Client: A histidine sits among the helices at this site on a bacterial Hpt domain-containing protein, near a nonpolar patch edged with acidic side chains. What makes a good minibinder for it?

The target sequence: MSPEYALPGPEMPVIDESRLMAEFGGDREILAELRDLFLDHAPPLFESIRQAIADREIDVIARDGHSLKGACATYGAPRLAMICKVVELAAKAGDWATIDQHQDQFVQEYEKVFEAIGNLSVT

The 78-residue starting design: SNNLPPATRGRIARLEVEKQRLKDEAIALVYEVMGVKRRIAAGEATPALLAKKVRITDQVFEVGSKVLDVYFEIFALQ

A model of the two together, with the target as the first chain:
Amino acid sequence: MSPEYALPGPEMPVIDESRLMAEFGGDREILAELRDLFLDHAPPLFESIRQAIADREIDVIARDGHSLKGACATYGAPRLAMICKVVELAAKAGDWATIDQHQDQFVQEYEKVFEAIGNLSVT
Amino acid sequence: SNNLPPATRGRIARLEVEKQRLKDEAIALVYEVMGVKRRIAAGEATPALLAKKVRITDQVFEVGSKVLDVYFEIFALQ
């Protein structure tokens, strides 16, 4: 795999609300459930990844990075999903330099997702 | 687009079909987890049903991850 990881550009939204509405907007219960599943599962995965980076537990980073990527992809948090993919792939390759280089961005993108969800009111 | 080689257009078309299948699967799994959660809320919180909730939730995320992988594969071909 190329060492040139795909990273989110400035035009990529924190939450892709138009995609969520296009795919699931006909069923408000689905939208609400996707939000609930994300809010229930993303925080423990994020904390596990942060701790695993600190503890240099690369298999945990790969496993939980993959899971958080899936949660982000499902709910429509494309920026965080891309960063999770970078972290997951770097972990599978043993690439600590990439993990360490992007861990601050990982934290910042996670925080942006939760700020954005709080602002949406899940209308 | 029509400007891509015919083989590449065919590959993209098959990937689009697979992406839609995966999305439909994710929706079905979301409905299933909703049903499990309703049964738990109604008092049927057995160890087996709680474990099923975990398994279905993991399946939702796994299918969502596959959707993203297919999306990126389509993007890379264009």
């Amino acid at each position: 795999m190329s060492p040139e990881y795909a990273l989110p550009g400035p035009e990529m939204p924190v939450i892709d609300e138009s995609r969520l509405m296009a795919e699931f907007g006909g069923d408000r219960e689905i939208l609400a459930e996707l939000r609930d599943l994300f809010l229930d599962h993303a925080p423990p995965l994020f904390e596990s990844i942060r701790q695993a980076i600190a503890d240099r537990e690369i298999d945990v980073i790969a496993r939980d990075g993959h899971s958080l990527k899936g949660a982000c992809a499902t709910y429509g948090a494309p920026r965080l999903a891309m960063i999770c993919k970078v972290v997951e792939l770097a972990a599978k390759a043993g690439d600590w330099a990439t993990i360490d280089q992007h861990q601050d961005q990982f934290v910042q993108e996670y925080e942006k997702v939760f700020e954005a969800i709080g602002n949406l009111s899940v209308t | 687009s029509n400007n891509l080689p015919p083989a590449t257009r065919g590959r993209i078309a098959r990937l689009e079909v697979e992406k839609q299948r995966l999305k439909d699967e994710a929706i079905a799994l979301v409905y299933e987890v909703m049903g499990v959660k309703r049964r738990i809320a109604a008092g049927e919180a057995t160890p087996a049903l709680l474990a099923k909730k975990v398994r279905i939730t993991d399946q939702v995320f796994e299918v969502g991850s596959k959707v993203l992988d297919v999306y990126f594969e389509i993007f890379a071909l264009q």

Consultant: The binder lays two helices across the site. Every structure and binding effect I describe is computed, and none is measured.

Client: In the first round, which binds more tightly, G64A or the starting design?

Consultant: G64A, by prediction, so it becomes the working design. The glycine on binder helix 2 only grazes target G70, A73 and T74. Alanine packs against A73 and T74, and binder F61 also reaches T74. The added methyl probably fills a small gap and may steady the helix.

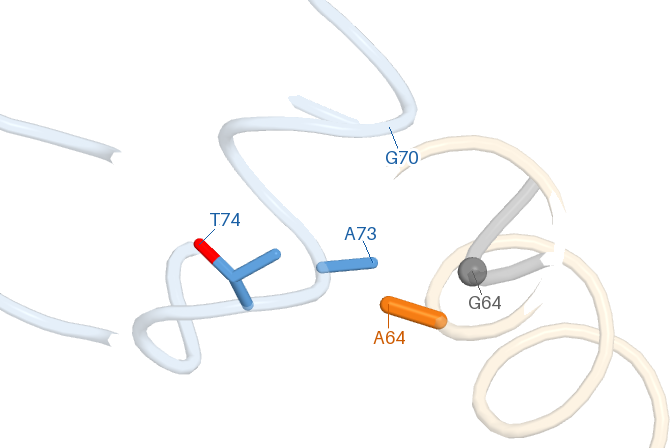
G64A near target G70, A73 and T74, with the old side chain gray, the new one orange and target residues blue. Dashes in these pictures mark polar contacts in a single prediction; some don't hold up in repeat predictions, and the text doesn't count them.

Client: Does F61I improve, impair or maintain binding?

Consultant: It likely impairs it severely, so phenylalanine stays. The ring, on helix 2, touches target L37, H41, G70, A71 and T74, while isoleucine loses the last two. A shorter, branched side chain apparently cannot span this surface.

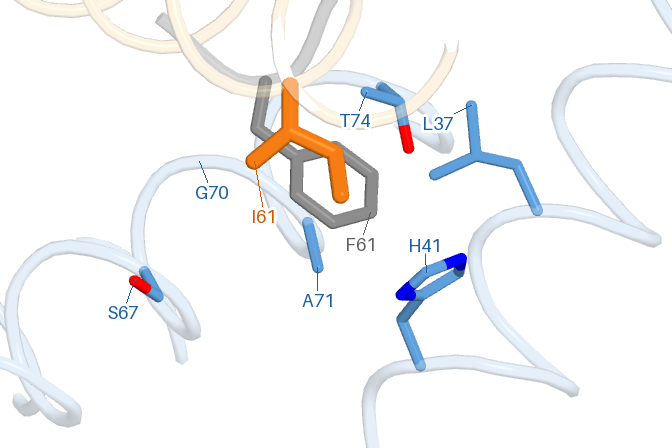
F61I with target L37, H41, S67, G70, A71 and T74.

Client: How would K19Y change engagement with the target?

Consultant: Predicted engagement is about the same, and lysine stays. On helix 1, it packs against target E23 and forms a salt bridge. Tyrosine keeps the packing and substitutes a hydrogen bond, apparently an even trade.

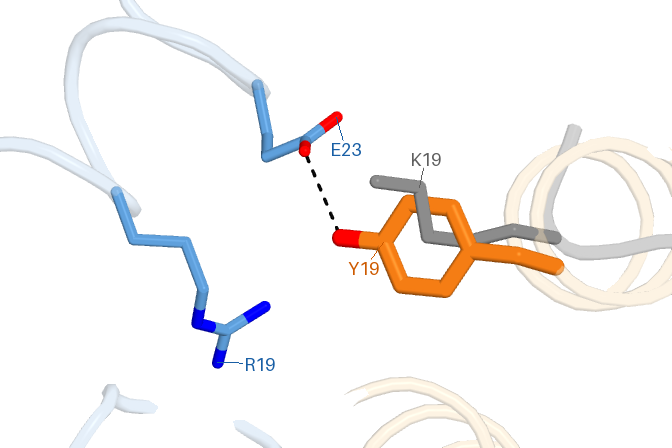
K19Y beside target R19 and E23.

Client: Between D69E and the working design, which holds on more tightly?

Consultant: The predictions favor D69E, and it carries forward. On helix 2, the aspartate forms a salt bridge with target K69, yet glutamate has no lasting target contact. Elsewhere, binder K23 trades packing on target E23 for a hydrogen bond to its backbone and contact with F24. Binder Y31 switches its hydrogen bond from target D27 to E29, and binder F61 leaves target G70. These exchanges don't clearly explain the gain, though glutamate's greater preference for helices could contribute.

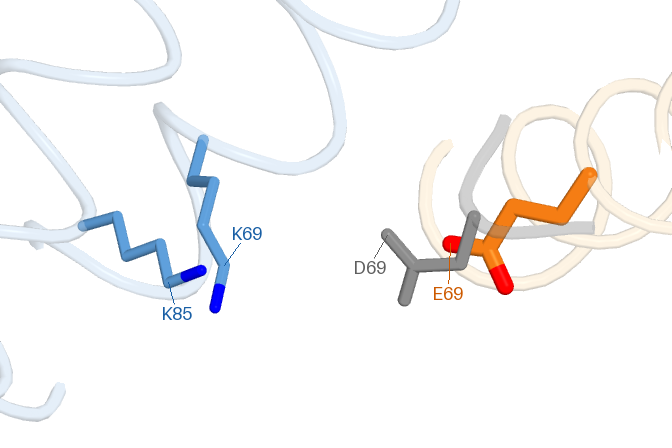
D69E with target K69 and K85.

Client: What is your estimate for D58Q?

Consultant: It likely impairs binding and is dropped. Both side chains hydrogen-bond from helix 2 to target H41 and S67. Glutamine adds packing on S67, while binder L68 loses target L20. With the hydrogen bonds intact, the cause is unclear, but aspartate's charge or shorter reach may suit this polar pair.

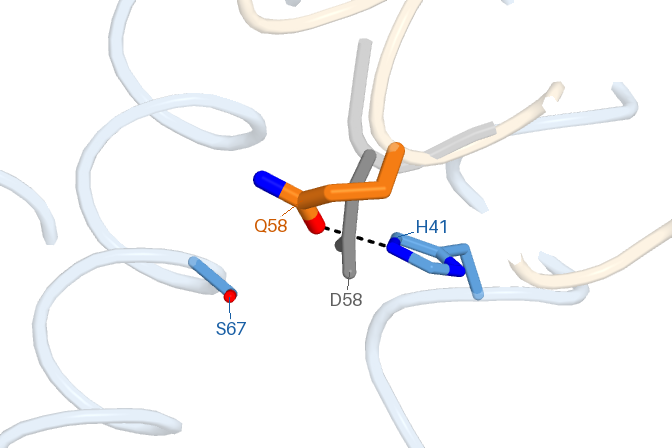
D58Q facing target H41 and S67.

Client: What would E62R do to engagement?

Consultant: It weakens it in the model, so glutamate remains. That helix 2 residue hydrogen-bonds to target H66, whereas arginine finds no stable partner. Binder D58 also loses its bond to target S67. A new salt bridge from binder K37 to target D40 seemingly fails to compensate.

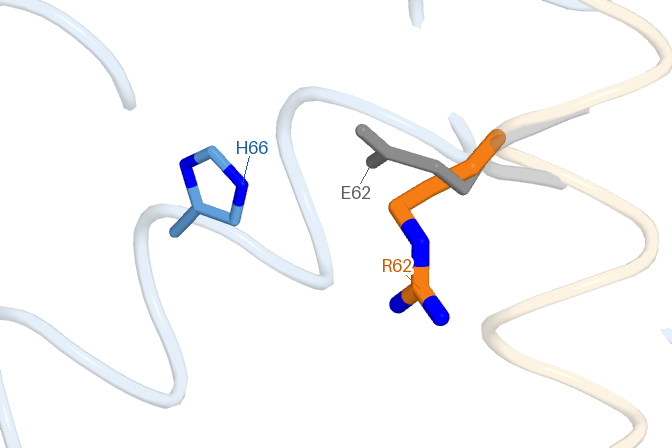
E62R near target H66.

Client: Which is tighter, K19R or the working design?

Consultant: Neither; they are predicted to be equivalent, and lysine is kept. Arginine reproduces its packing and salt bridge with target E23. Taken with the tyrosine result, this suggests that several long side chains with a hydrogen-bond donor will serve.

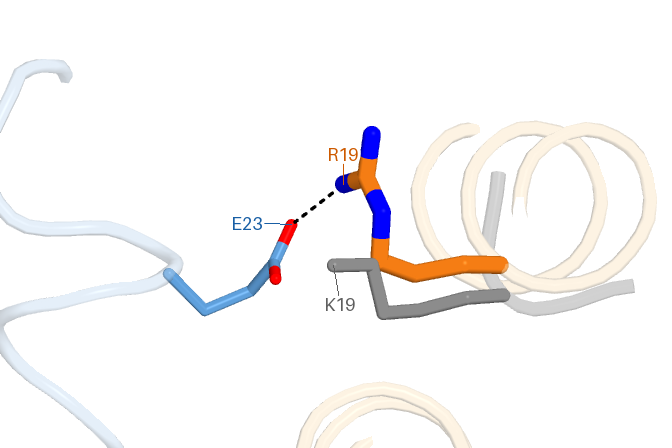
K19R beside target E23.

Client: Does L68M help, hurt or preserve binding?

Consultant: It likely preserves it, and leucine stays. From helix 2, leucine lies against target R19, L20, E23 and T74. Methionine exchanges E23 for F24, and binder K23 gains a salt bridge to target E23. The two similarly sized nonpolar side chains seem to fill the space equally well.

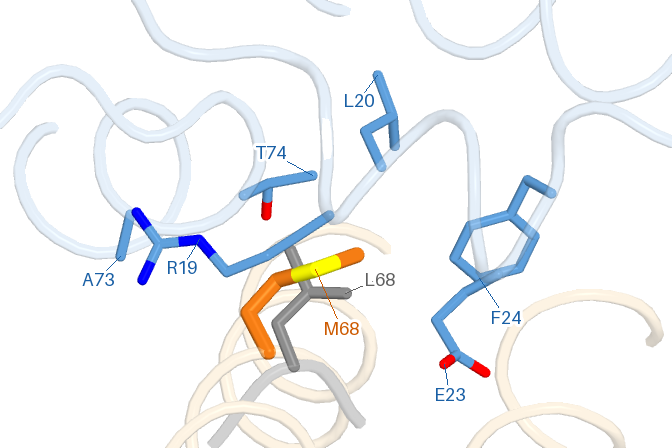
L68M among target R19, L20, E23, F24, A73 and T74.

Client: How does S65Y affect engagement?

Consultant: The model shows little change, so serine remains. It only brushes target G70, A73 and T74 from helix 2. Tyrosine packs on A73, but resting a large ring against so small a side chain may bury little useful surface.

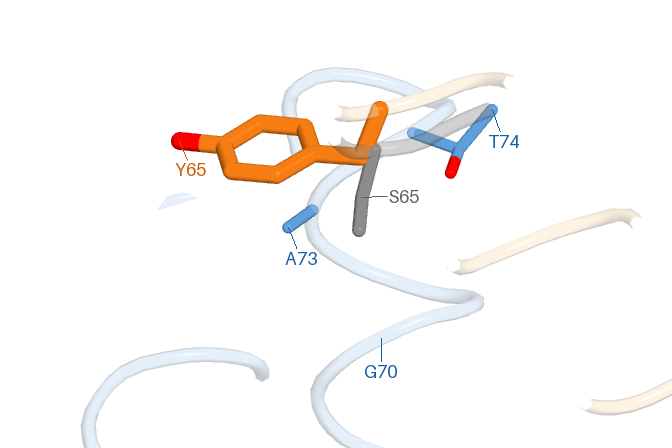
S65Y near target G70, A73 and T74.

Client: Compare T57Y with the working design. Which binds better?

Consultant: The working design, by a wide predicted margin, so it stands. Threonine and tyrosine both pack from helix 2 against target L37 and H41, but with tyrosine the binder shifts position. Along helix 1, binder I27, Y31 and V33 lose their respective contacts with target I30, E29 and L37, although other contacts form. I infer that the ring is too bulky for this spot.

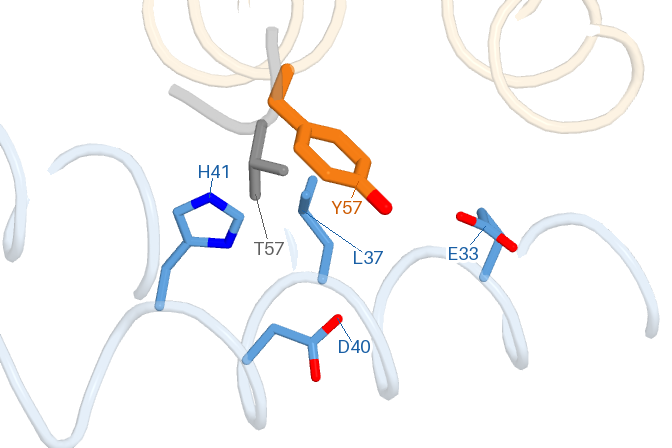
T57Y with target E33, L37, D40 and H41.

Client: Is F72D likely to improve binding, impair it or leave it alone?

Consultant: It likely improves it and joins the working design. This helix 2 phenylalanine, which touches target M82 and K85 in the starting model, now rests on target R19. Aspartate keeps that contact and adds a salt bridge, so matching the arginine's charge plausibly accounts for the gain. Binder A64 also packs on target T74 and binder S65 makes a backbone hydrogen bond with it, while binder L68 loses target L20.

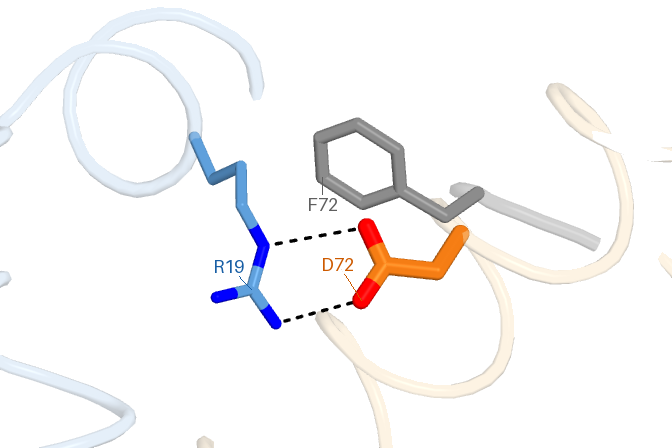
F72D facing target R19.

Client: With D69E and F72D in place, how would F61I change engagement?

Consultant: It greatly weakens predicted engagement again and is discarded. Here phenylalanine contacts target L37, F38, H41, A71 and T74, and isoleucine retains only H41 and A71. Binder E62 loses its hydrogen bond to target H66, as does binder Y31 to target E29. The same result in two backgrounds suggests that the ring anchors the interface.

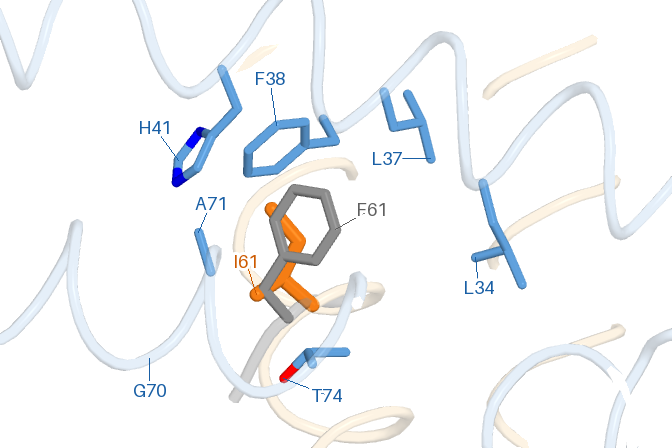
F61I with target L34, L37, F38, H41, G70, A71 and T74.

Client: Which binds more tightly, I27T or the working design?

Consultant: They look equivalent in the predictions, and isoleucine stays. Both branched side chains pack from helix 1 on target I30, and with threonine, binder K23 gains a salt bridge to target E23. This contact appears to tolerate a smaller, more polar residue.

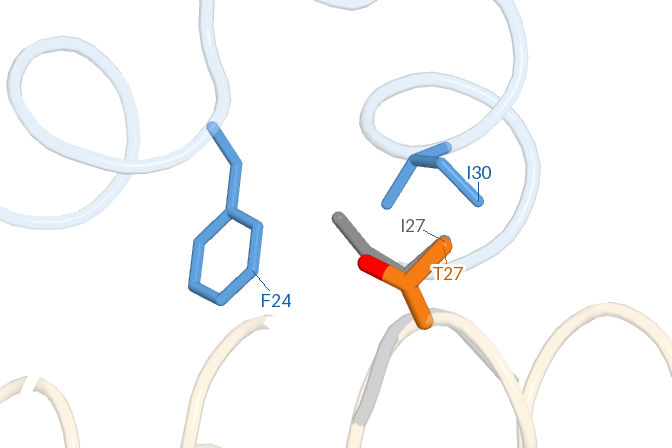
I27T near target F24 and I30.

Client: Would Y31H raise, lower or maintain affinity?

Consultant: It likely maintains it, and tyrosine is retained. On helix 1, tyrosine hydrogen-bonds to target E29 and leans on I30, while histidine scarcely reaches either. Those contacts may contribute little, perhaps because water competes for the hydrogen bond.

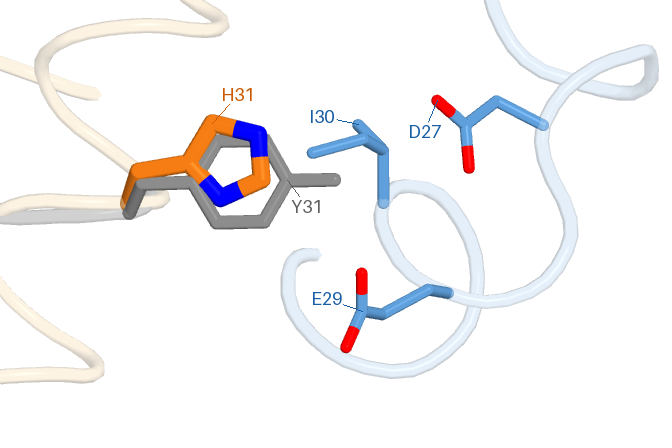
Y31H with target D27, E29 and I30.

Client: What happens to engagement with V33W?

Consultant: It is predicted to weaken, so valine stays. Valine packs from helix 1 on target L37. Tryptophan adds target D36, and binder K53 forms a salt bridge with target D40, but binder Y31 loses its bond to target E29 and binder S65 leaves target G70. The large ring may disturb the fit, and an aspartate offers it little nonpolar surface.

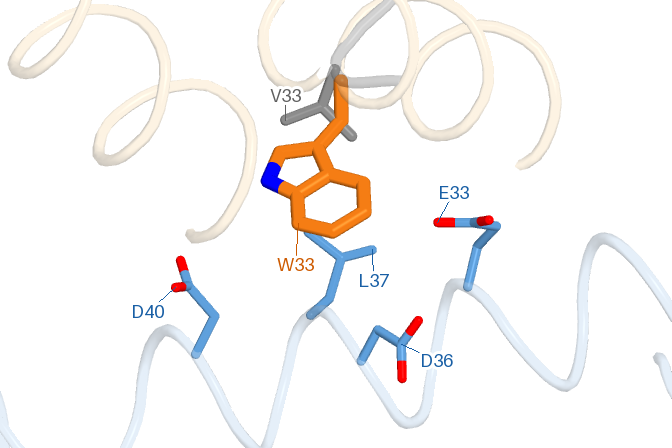
V33W among target E33, D36, L37 and D40.

Client: Is V54N or the working design the tighter binder?

Consultant: Neither, as modelled, so valine remains. It sits on helix 2, just within reach of target H41. Asparagine packs against that histidine without a hydrogen bond, which seems too little to matter.

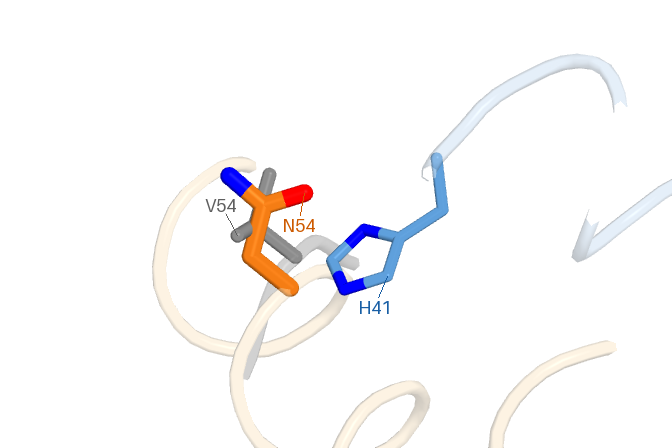
V54N beside target H41.

Client: Does K23H improve, impair or maintain binding?

Consultant: It likely maintains it, and lysine stays. From helix 1, lysine hydrogen-bonds to the backbone of target E23 and packs on F24. Histidine also bonds to E23 and packs on both. Binder I27 gains target F24 while binder Y71 loses target E23, so the changes may cancel.

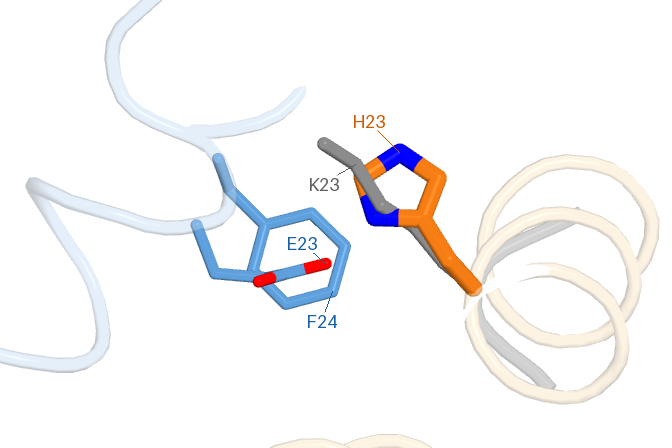
K23H with target E23 and F24.

Client: Which design comes out best overall?

Consultant: G64A+D69E+F72D, which is predicted to bind far better than the starting design, with a confidently modelled interface.

Its sequence: SNNLPPATRGRIARLEVEKQRLKDEAIALVYEVMGVKRRIAAGEATPALLAKKVRITDQVFEVASKVLEVYDEIFALQ

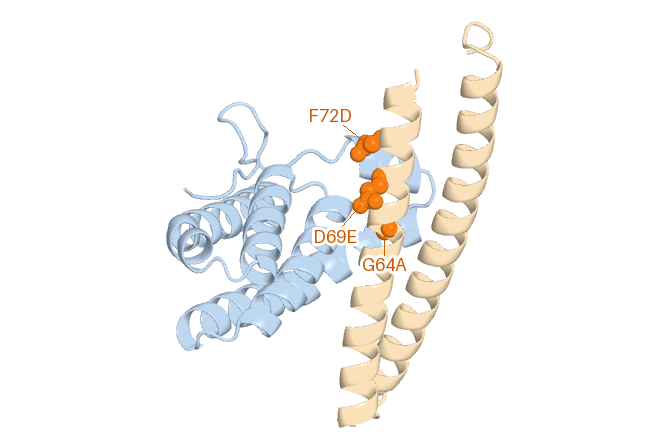
The whole final complex, with the target pale blue, the binder pale orange and side chains that differ from the start as orange spheres.

Client: So what does this target want from a binder?

Consultant: The predictions favor an interface carried mainly by binder helix 2. It needs phenylalanine at 61 against target L37, F38, H41, A71 and T74, with compact neighbors: threonine at 57, alanine at 64 and helix 1's valine at 33. Acidic side chains suit the surrounding polar residues, with aspartate at 58 for target H41 and S67, glutamate at 62 for target H66, and aspartate at 72 for target R19. Glutamate is preferred at 69, for reasons the contacts leave open.

Binder positions 19, 23, 27, 31, 54, 65 and 68 accept the alternatives tried with little predicted effect. The predictions argue against shrinking 61 to isoleucine, placing large rings at 33 or 57, or giving up the acids at 58 and 62.